Biochemist: The target is a PPM-type phosphatase domain-containing protein from Flammeovirga.

Target sequence: MEKIKIDIGGYTRPIAGEKKNGDAIFIHQQEDICFFAVIDGIGHGAPAFEISQKIKAFISQNFHTDISRLIQETHQHMLGSEGAALGIGTILHNTLYFGSLGNITCRVINDGNVTLLSTDGLLGVRGRTAKVSSRNLHDEDVILMYSDGVDSSFANEKFKNYHLFSSEILAKKIIKQWGSIFDDASLIAVKIRK

Starting minibinder: SEEYVRRLEAASRVILLANGVSDDRISEAVGNAAKRWAARLAARLAAETGDPRAAEREARRRAEEFARRVQRVIFETEEEIDARRRALQ

This is the structural model for those sequences.
Amino acid sequence: MEKIKIDIGGYTRPIAGEKKNGDAIFIHQQEDICFFAVIDGIGHGAPAFEISQKIKAFISQNFHTDISRLIQETHQHMLGSEGAALGIGTILHNTLYFGSLGNITCRVINDGNVTLLSTDGLLGVRGRTAKVSSRNLHDEDVILMYSDGVDSSFANEKFKNYHLFSSEILAKKIIKQWGSIFDDASLIAVKIRK
Amino acid sequence: SEEYVRRLEAASRVILLANGVSDDRISEAVGNAAKRWAARLAARLAAETGDPRAAEREARRRAEEFARRVQRVIFETEEEIDARRRALQ
Repeated sequence: MEKIKIDIGGYTRPIAGEKKNGDAIFIHQQEDICFFAVIDGIGHGAPAFEISQKIKAFISQNFHTDISRLIQETHQHMLGSEGAALGIGTILHNTLYFGSLGNITCRVINDGNVTLLSTDGLLGVRGRTAKVSSRNLHDEDVILMYSDGVDSSFANEKFKNYHLFSSEILAKKIIKQWGSIFDDASLIAVKIRK
Repeated sequence: SEEYVRRLEAASRVILLANGVSDDRISEAVGNAAKRWAARLAARLAAETGDPRAAEREARRRAEEFARRVQRVIFETEEEIDARRRALQ
């Protein structure tokens, strides 16, 4: 019986000129469950950092695989804040699940390029029931989940040698070249082998 | 200006080649320089056009393009260095 192999890694950095990052990422990987989140606190600098770190702390203590319910719980926890965007991905068995509130993008790249649906809103301010998308995973799938500080046009170029880099190195390379200097930028990469 | 951009690109390549300074430090310096240039360009375009919002958007667009171009040069230079190291093993 072949288990899928998951290589997961991320990279995040603040807007140019700031030391405090308004984005955050969270990754938890166990044998049968992979959980990952991208958090984009509204604004930048210290106020956005406080929002994103509060969300990260809540998720790290309370995460589970019901994405829509977790987003709702996190929304309730953050009521009264200036808000954030939150995207959550899980891999269970051979299936990717993705849900978001706000502008977090999730794409699956192999021969083609598929963008999963996001739910409009602002976590802690304007909540909605997050729609959860699912996709069966295939050999050599690359999942990319990122904040809106990353210019999506990177996917239009043939990104050379995806297979040569670990997910962490791939995430860093994408952020270095395609991350906006006027925004915090975060990306999680997940490479699938069967 | 084009002369400023060329000088920054040359300096980035020299720093990478001469002492192996981390990519993060160089990328940070490029971002900071691009932001400073964007502020000066926005002020000039606002004076020329009388529309400070449009001037800022245009200046930011140009600064993003500049930073991305310089980062591409840095990335290509790192690949050249890595290829030489592999050839020596």

Structural biologist: All structures and binding outcomes here are computed, not measured.

Biochemist: What does E64N do in the binder's third helix?

Structural biologist: It ranks far higher than the start and is carried forward. Like the glutamate, Asn64 hydrogen-bonds to target Ser180 and the Ile181 backbone, and rests against Ser180 and Phe182. Binder Ala38 now meets Phe182 too. The shorter, neutral side chain may let this target loop settle closer.

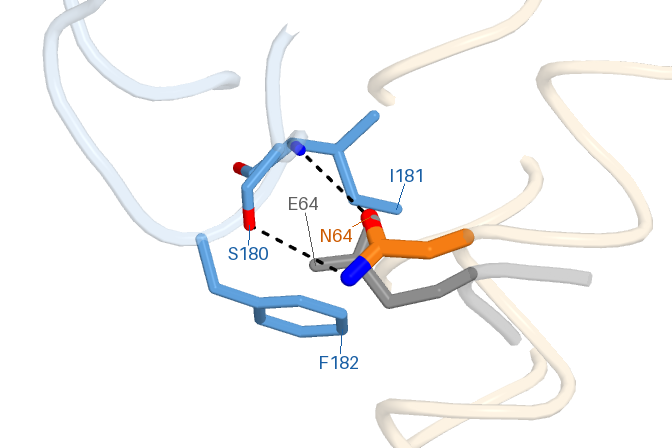
E64N beside target Ser180, Ile181 and Phe182, with the old side chain gray, the new one orange and target residues blue. Here and below, any dashes link polar atoms that lie close in one sampled model; the text follows the consensus of the predictions, so the two can differ.

Biochemist: What about E28I+N32S+K35E in helix 2?

Structural biologist: That ranks far lower than the best design so far, with no reliable placement on the target. Previously, binder Glu28 paired with target Lys19, while binder Asn32 and Lys35 hydrogen-bonded to the backbone of target Gly17 and Ala16, respectively. Disturbing that polar patch probably hurts, but no single replacement can be blamed.

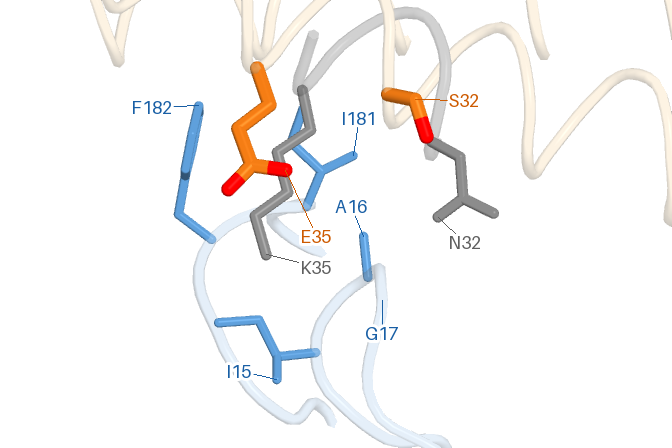
K35E and N32S with target Ala16, Gly17 and Phe182.

Biochemist: And R60W+R68M in helix 3?

Structural biologist: It also ranks far lower, and its binding mode is uncertain. Binder Arg60 lay against target Phe182, while binder Arg68 formed a salt bridge with target Asp151 and leaned on Gln177 and Trp178. Methionine keeps a long side chain but cannot supply that charge.

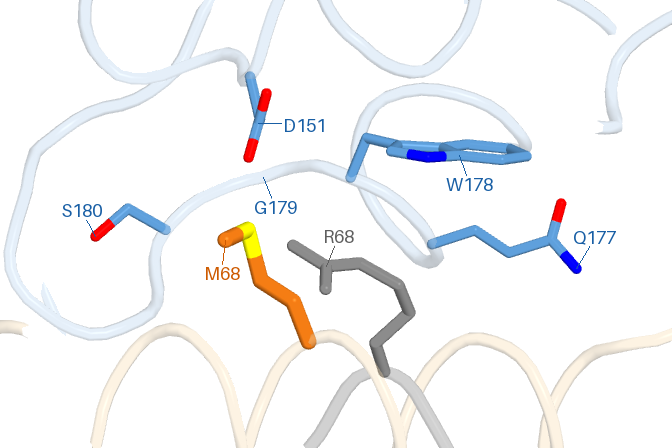
R68M with target Asp151, Gln177 and Trp178.

Biochemist: How does R60I+Q71N fare?

Structural biologist: This trial ranks lower. Binder Ile60 still touches target Phe182. Binder Asn71 gains a hydrogen bond to the target's Lys176 backbone but loses glutamine's contact with Gln177, which binder Arg72 now touches. Shorter side chains may cover this surface less well.

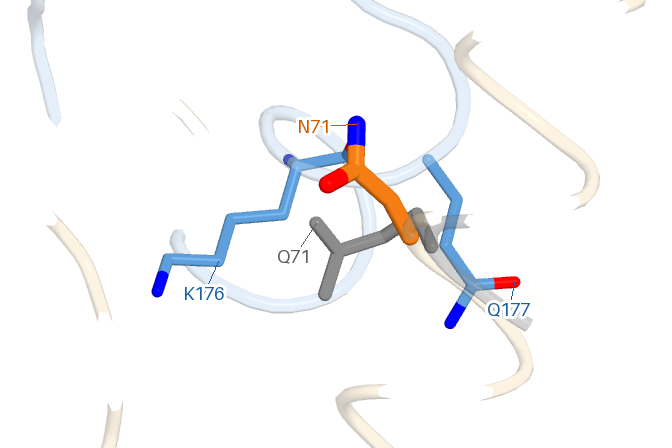
Q71N beside target Lys176 and Gln177.

Biochemist: What happens with D23Q+N64D+R68Q?

Structural biologist: The design ranks far lower. Binder Asp64 keeps asparagine's contacts, but two salt bridges disappear: binder Gln23 lets go of target Lys176, and binder Gln68 loses target Asp151 and Gln177, retaining only Trp178. The lost charge pairs are plausible causes, as is the negative charge returning at position 64.

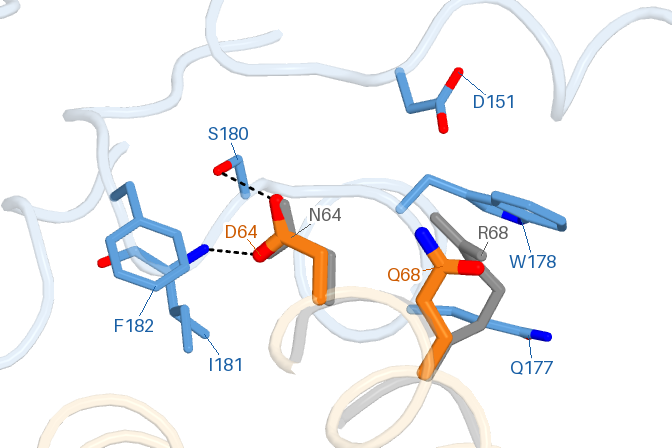
N64D and R68Q with target Asp151, Trp178, Ser180 and Phe182.

Biochemist: Where does K35Y+A63Y+N64L land?

Structural biologist: Far lower, without a dependable predicted complex. All three binder positions bordered target Phe182. Two tyrosines could crowd it, and leucine cannot make asparagine's side-chain hydrogen bonds.

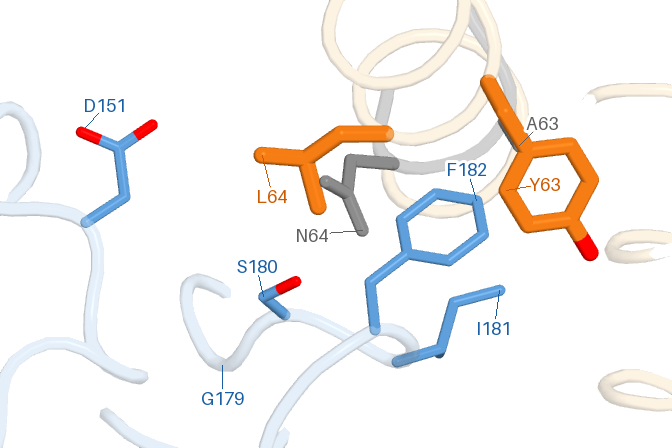
N64L and A63Y near target Ser180, Ile181 and Phe182.

Biochemist: And D23E+R68Y+Q71N?

Structural biologist: It ranks far lower, and the new contacts cannot be assigned. Binder Asp23 and Gln71 both engaged target Lys176. Their replacements preserve the chemistry but alter the reach, while tyrosine cannot reproduce binder Arg68's salt bridge to target Asp151.

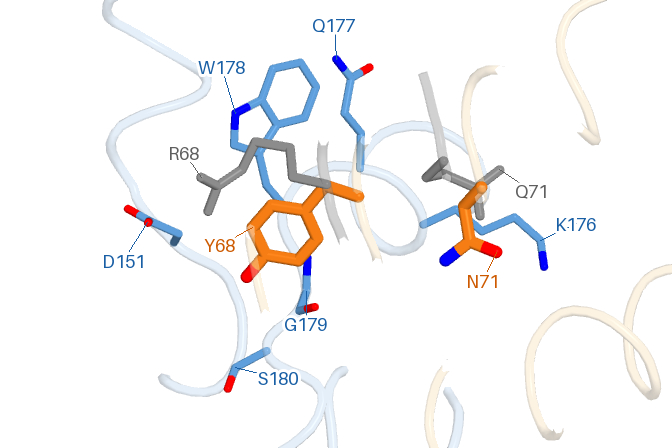
R68Y and Q71N with target Asp151, Lys176, Gln177 and Trp178.

Biochemist: What comes of K35E+R60I?

Structural biologist: The pair ranks far lower, with no convincing docking. Both original side chains flanked target Phe182, and binder Lys35 also bonded to the target's Ala16 backbone. A glutamate side chain cannot donate a hydrogen bond as lysine does, which may matter in both trials containing K35E.

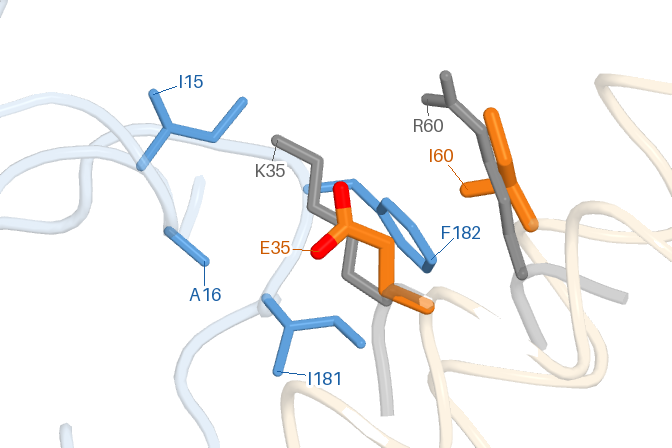
K35E and R60I near target Ala16 and Phe182.

Biochemist: How about A34W alone, in helix 2?

Structural biologist: It ranks lower. Binder Ala34 only grazed target Ile181, whereas tryptophan lies against it. However, binder Arg13 now sits near target Lys176, and repulsion between those positive charges might outweigh the added nonpolar contact.

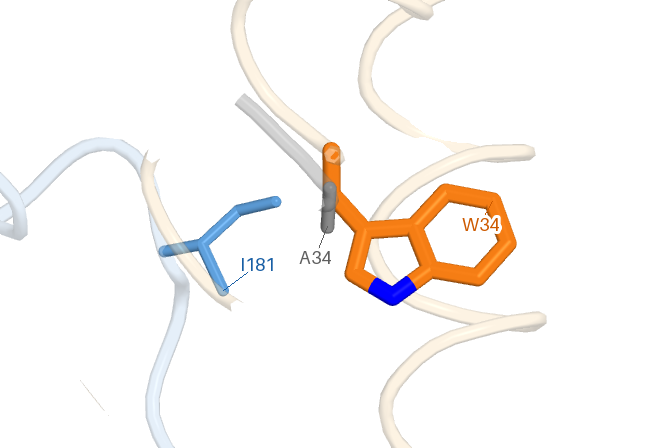
A34W beside target Ile181.

Biochemist: And A38I, one turn along?

Structural biologist: That single replacement ranks far lower and leaves the binder's placement unresolved. Binder Ala38 sat directly against target Phe182, so a larger side chain branching close to the backbone probably fits poorly there.

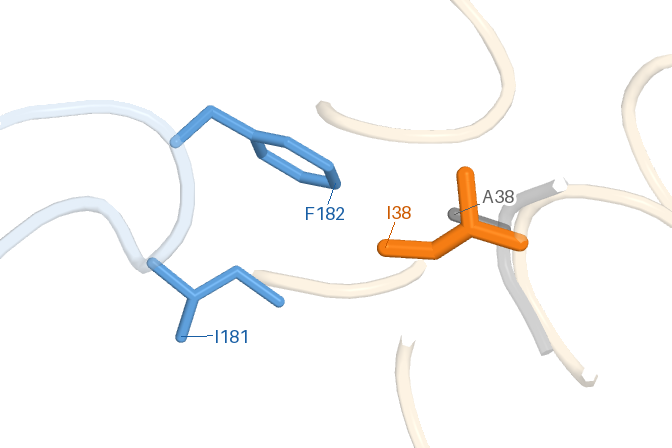
A38I laid onto the earlier design's pose, with target Ile181 and Phe182.

Biochemist: What does R60H+Q71G do?

Structural biologist: It ranks far lower, again without a trustworthy arrangement. Glycine removes the side chain that met target Lys176 and Gln177 and may loosen the binder's helix, while histidine has less reach than arginine toward target Phe182.

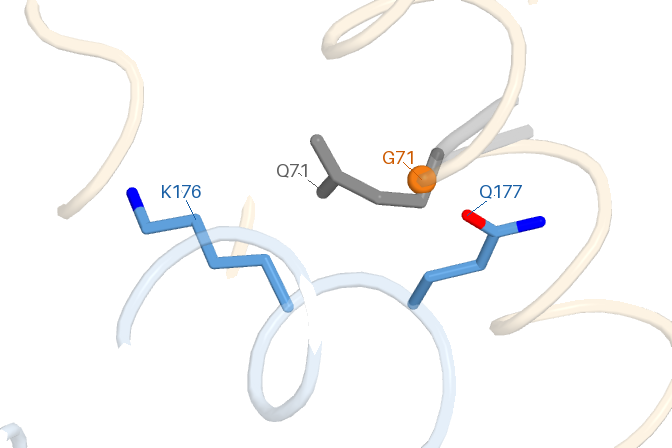
Q71G with target Lys176 and Gln177.

Biochemist: What about D24H+R68M?

Structural biologist: This ranks far lower too, and no clear complex emerges. Binder Asp24 made salt bridges with target Lys172 and Lys176, as binder Arg68 did with target Asp151. Both charges are removed together, so their contributions cannot be separated.

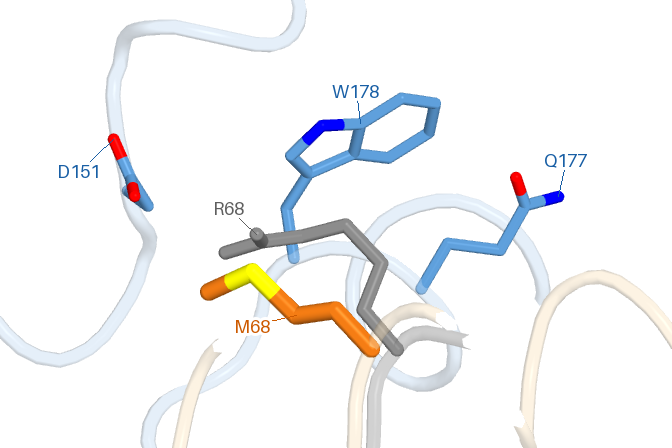
R68M near target Asp151, Gln177 and Trp178.

Biochemist: How does A10R+A67Q compare?

Structural biologist: It ranks higher, and both replacements join E64N. Binder position 10, in helix 1, has no stable target contact before or after. In helix 3, Ala67 hardly reached target Ile181, whereas glutamine rests on it and hydrogen-bonds to the target's Lys176 backbone. Binder Phe75 also gains target Gln177. Filling space at position 67 is the likelier explanation, though it is not isolated.

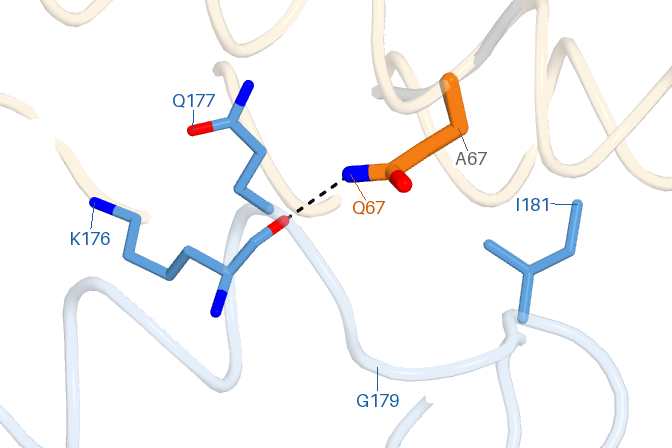
A67Q with target Lys176, Gln177 and Ile181.

Biochemist: And N32V+A34L?

Structural biologist: Higher again, making this the best design so far. Binder Asn32 by now only skimmed target Ala16 and Gly17, and valine sits against Ala16. Binder Leu34, like alanine, scarcely meets target Ile181. Elsewhere, binder Glu28 gains a hydrogen bond to the target's Gly17 backbone and binder Lys35 contacts target Phe182, suggesting that helix 2 seats better.

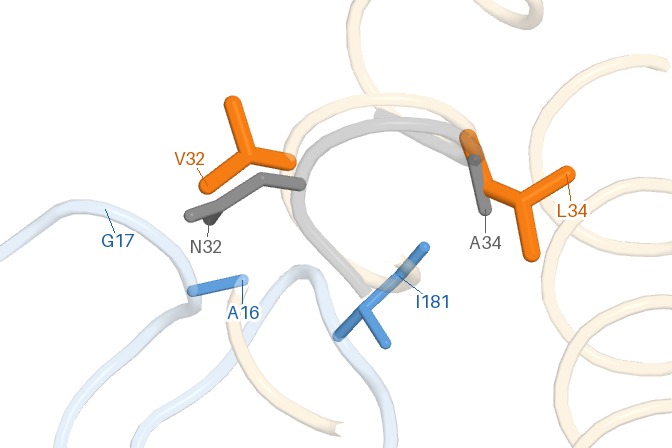
N32V and A34L beside target Ala16, Gly17 and Ile181.

Biochemist: What is the result of G31A+A38V+R68A?

Structural biologist: It ranks far lower. Binder Ala31 makes fuller contact with target Ile181, and binder Val38 still meets target Phe182. Binder Ala68 touches target Gln177 but loses the bond to its backbone, the Asp151 salt bridge and the Trp178 contact. Those losses probably matter, although branching at position 38 may contribute.

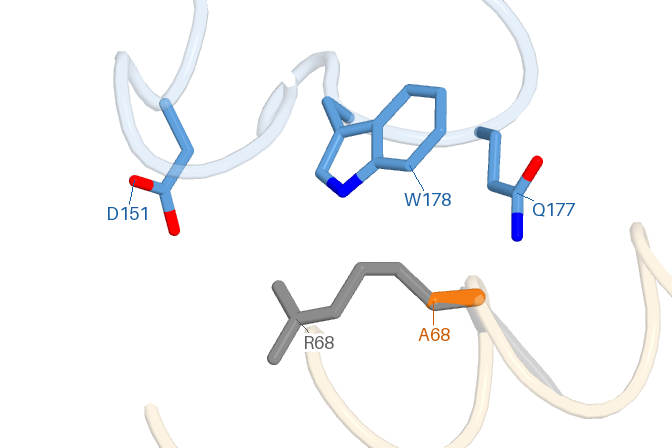
R68A with target Asp151, Gln177 and Trp178.

Biochemist: How does D23S+F66M+Q67M do?

Structural biologist: This trial ranks higher, and all three are kept. Binder Asp23 no longer held a steady contact, and serine just brushes target Lys176, to which binder Ser27 gains a hydrogen bond. Binder position 66 stays off the interface. Binder Met67 gives up glutamine's hydrogen bond but remains against target Ile181, so nonpolar contact may suffice there.

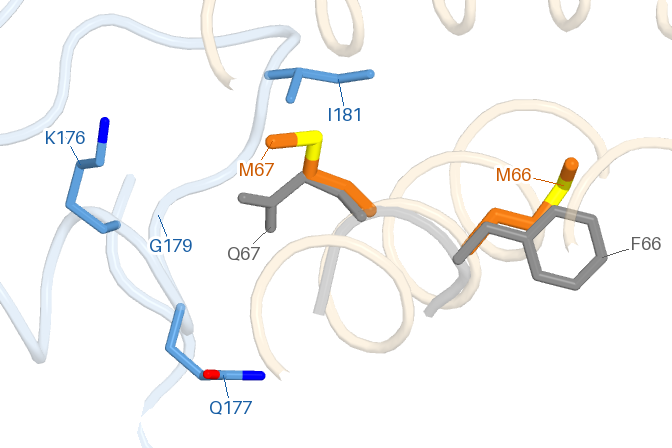
Q67M and F66M with target Lys176, Gln177 and Ile181.

Biochemist: What about A38W+R72L?

Structural biologist: It ranks lower. Binder Trp38 keeps the contact with target Phe182, and binder Leu72, like arginine, only grazes target Gln177. Two hydrogen bonds vanish elsewhere, from binder Ser27 to target Lys176 and from binder Arg68 to target Gln177. The bulky tryptophan may shift the binder.

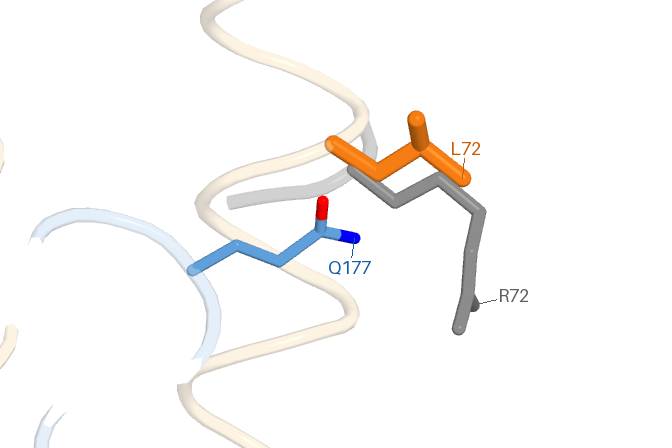
R72L beside target Gln177.

Biochemist: Which design is best overall?

Structural biologist: The one carrying A10R+D23S+N32V+A34L+E64N+F66M+A67M. It ranks far higher than the start, and its interface is confidently predicted.

Its sequence: SEEYVRRLERASRVILLANGVSSDRISEAVGVALKRWAARLAARLAAETGDPRAAEREARRRANEMMRRVQRVIFETEEEIDARRRALQ

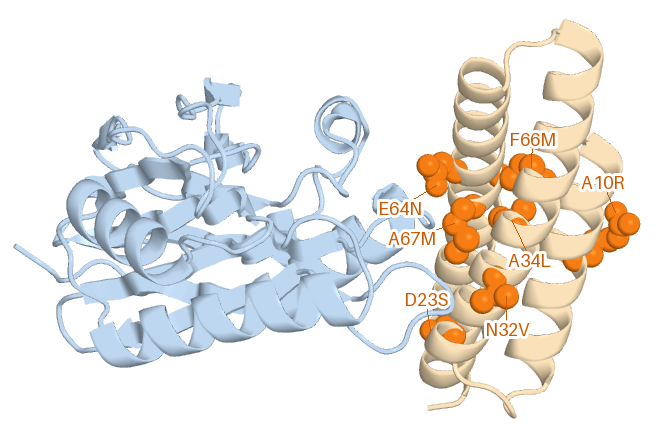
The final complex, with the target pale blue, the binder pale orange and side chains that differ from the start as orange spheres.

Biochemist: So what does this target want from a binder?

Structural biologist: The predictions favor a close fit around the target's Ser180, Ile181 and Phe182 loop. The clearest evidence supports a short, neutral hydrogen-bonding residue, asparagine, at binder position 64 and a small alanine at 38. Binder Arg60, Ala63 and Met67 complete that surface.

Around it, they favor binder Arg68 opposite target Asp151, binder Asp24 and Ser27 facing target Lys176, and binder Glu28 and Lys35 bonding to the backbone of target Gly17 and Ala16. Binder Gln71 and Phe75 cover the target helix bearing Lys176 and Gln177. These preferences rest on contacts and combined replacements, so they are less certain.

They disfavor bulky or branched residues at binder position 38, tryptophan at 34, and combinations that remove Arg68, replace Lys35 or shorten Gln71.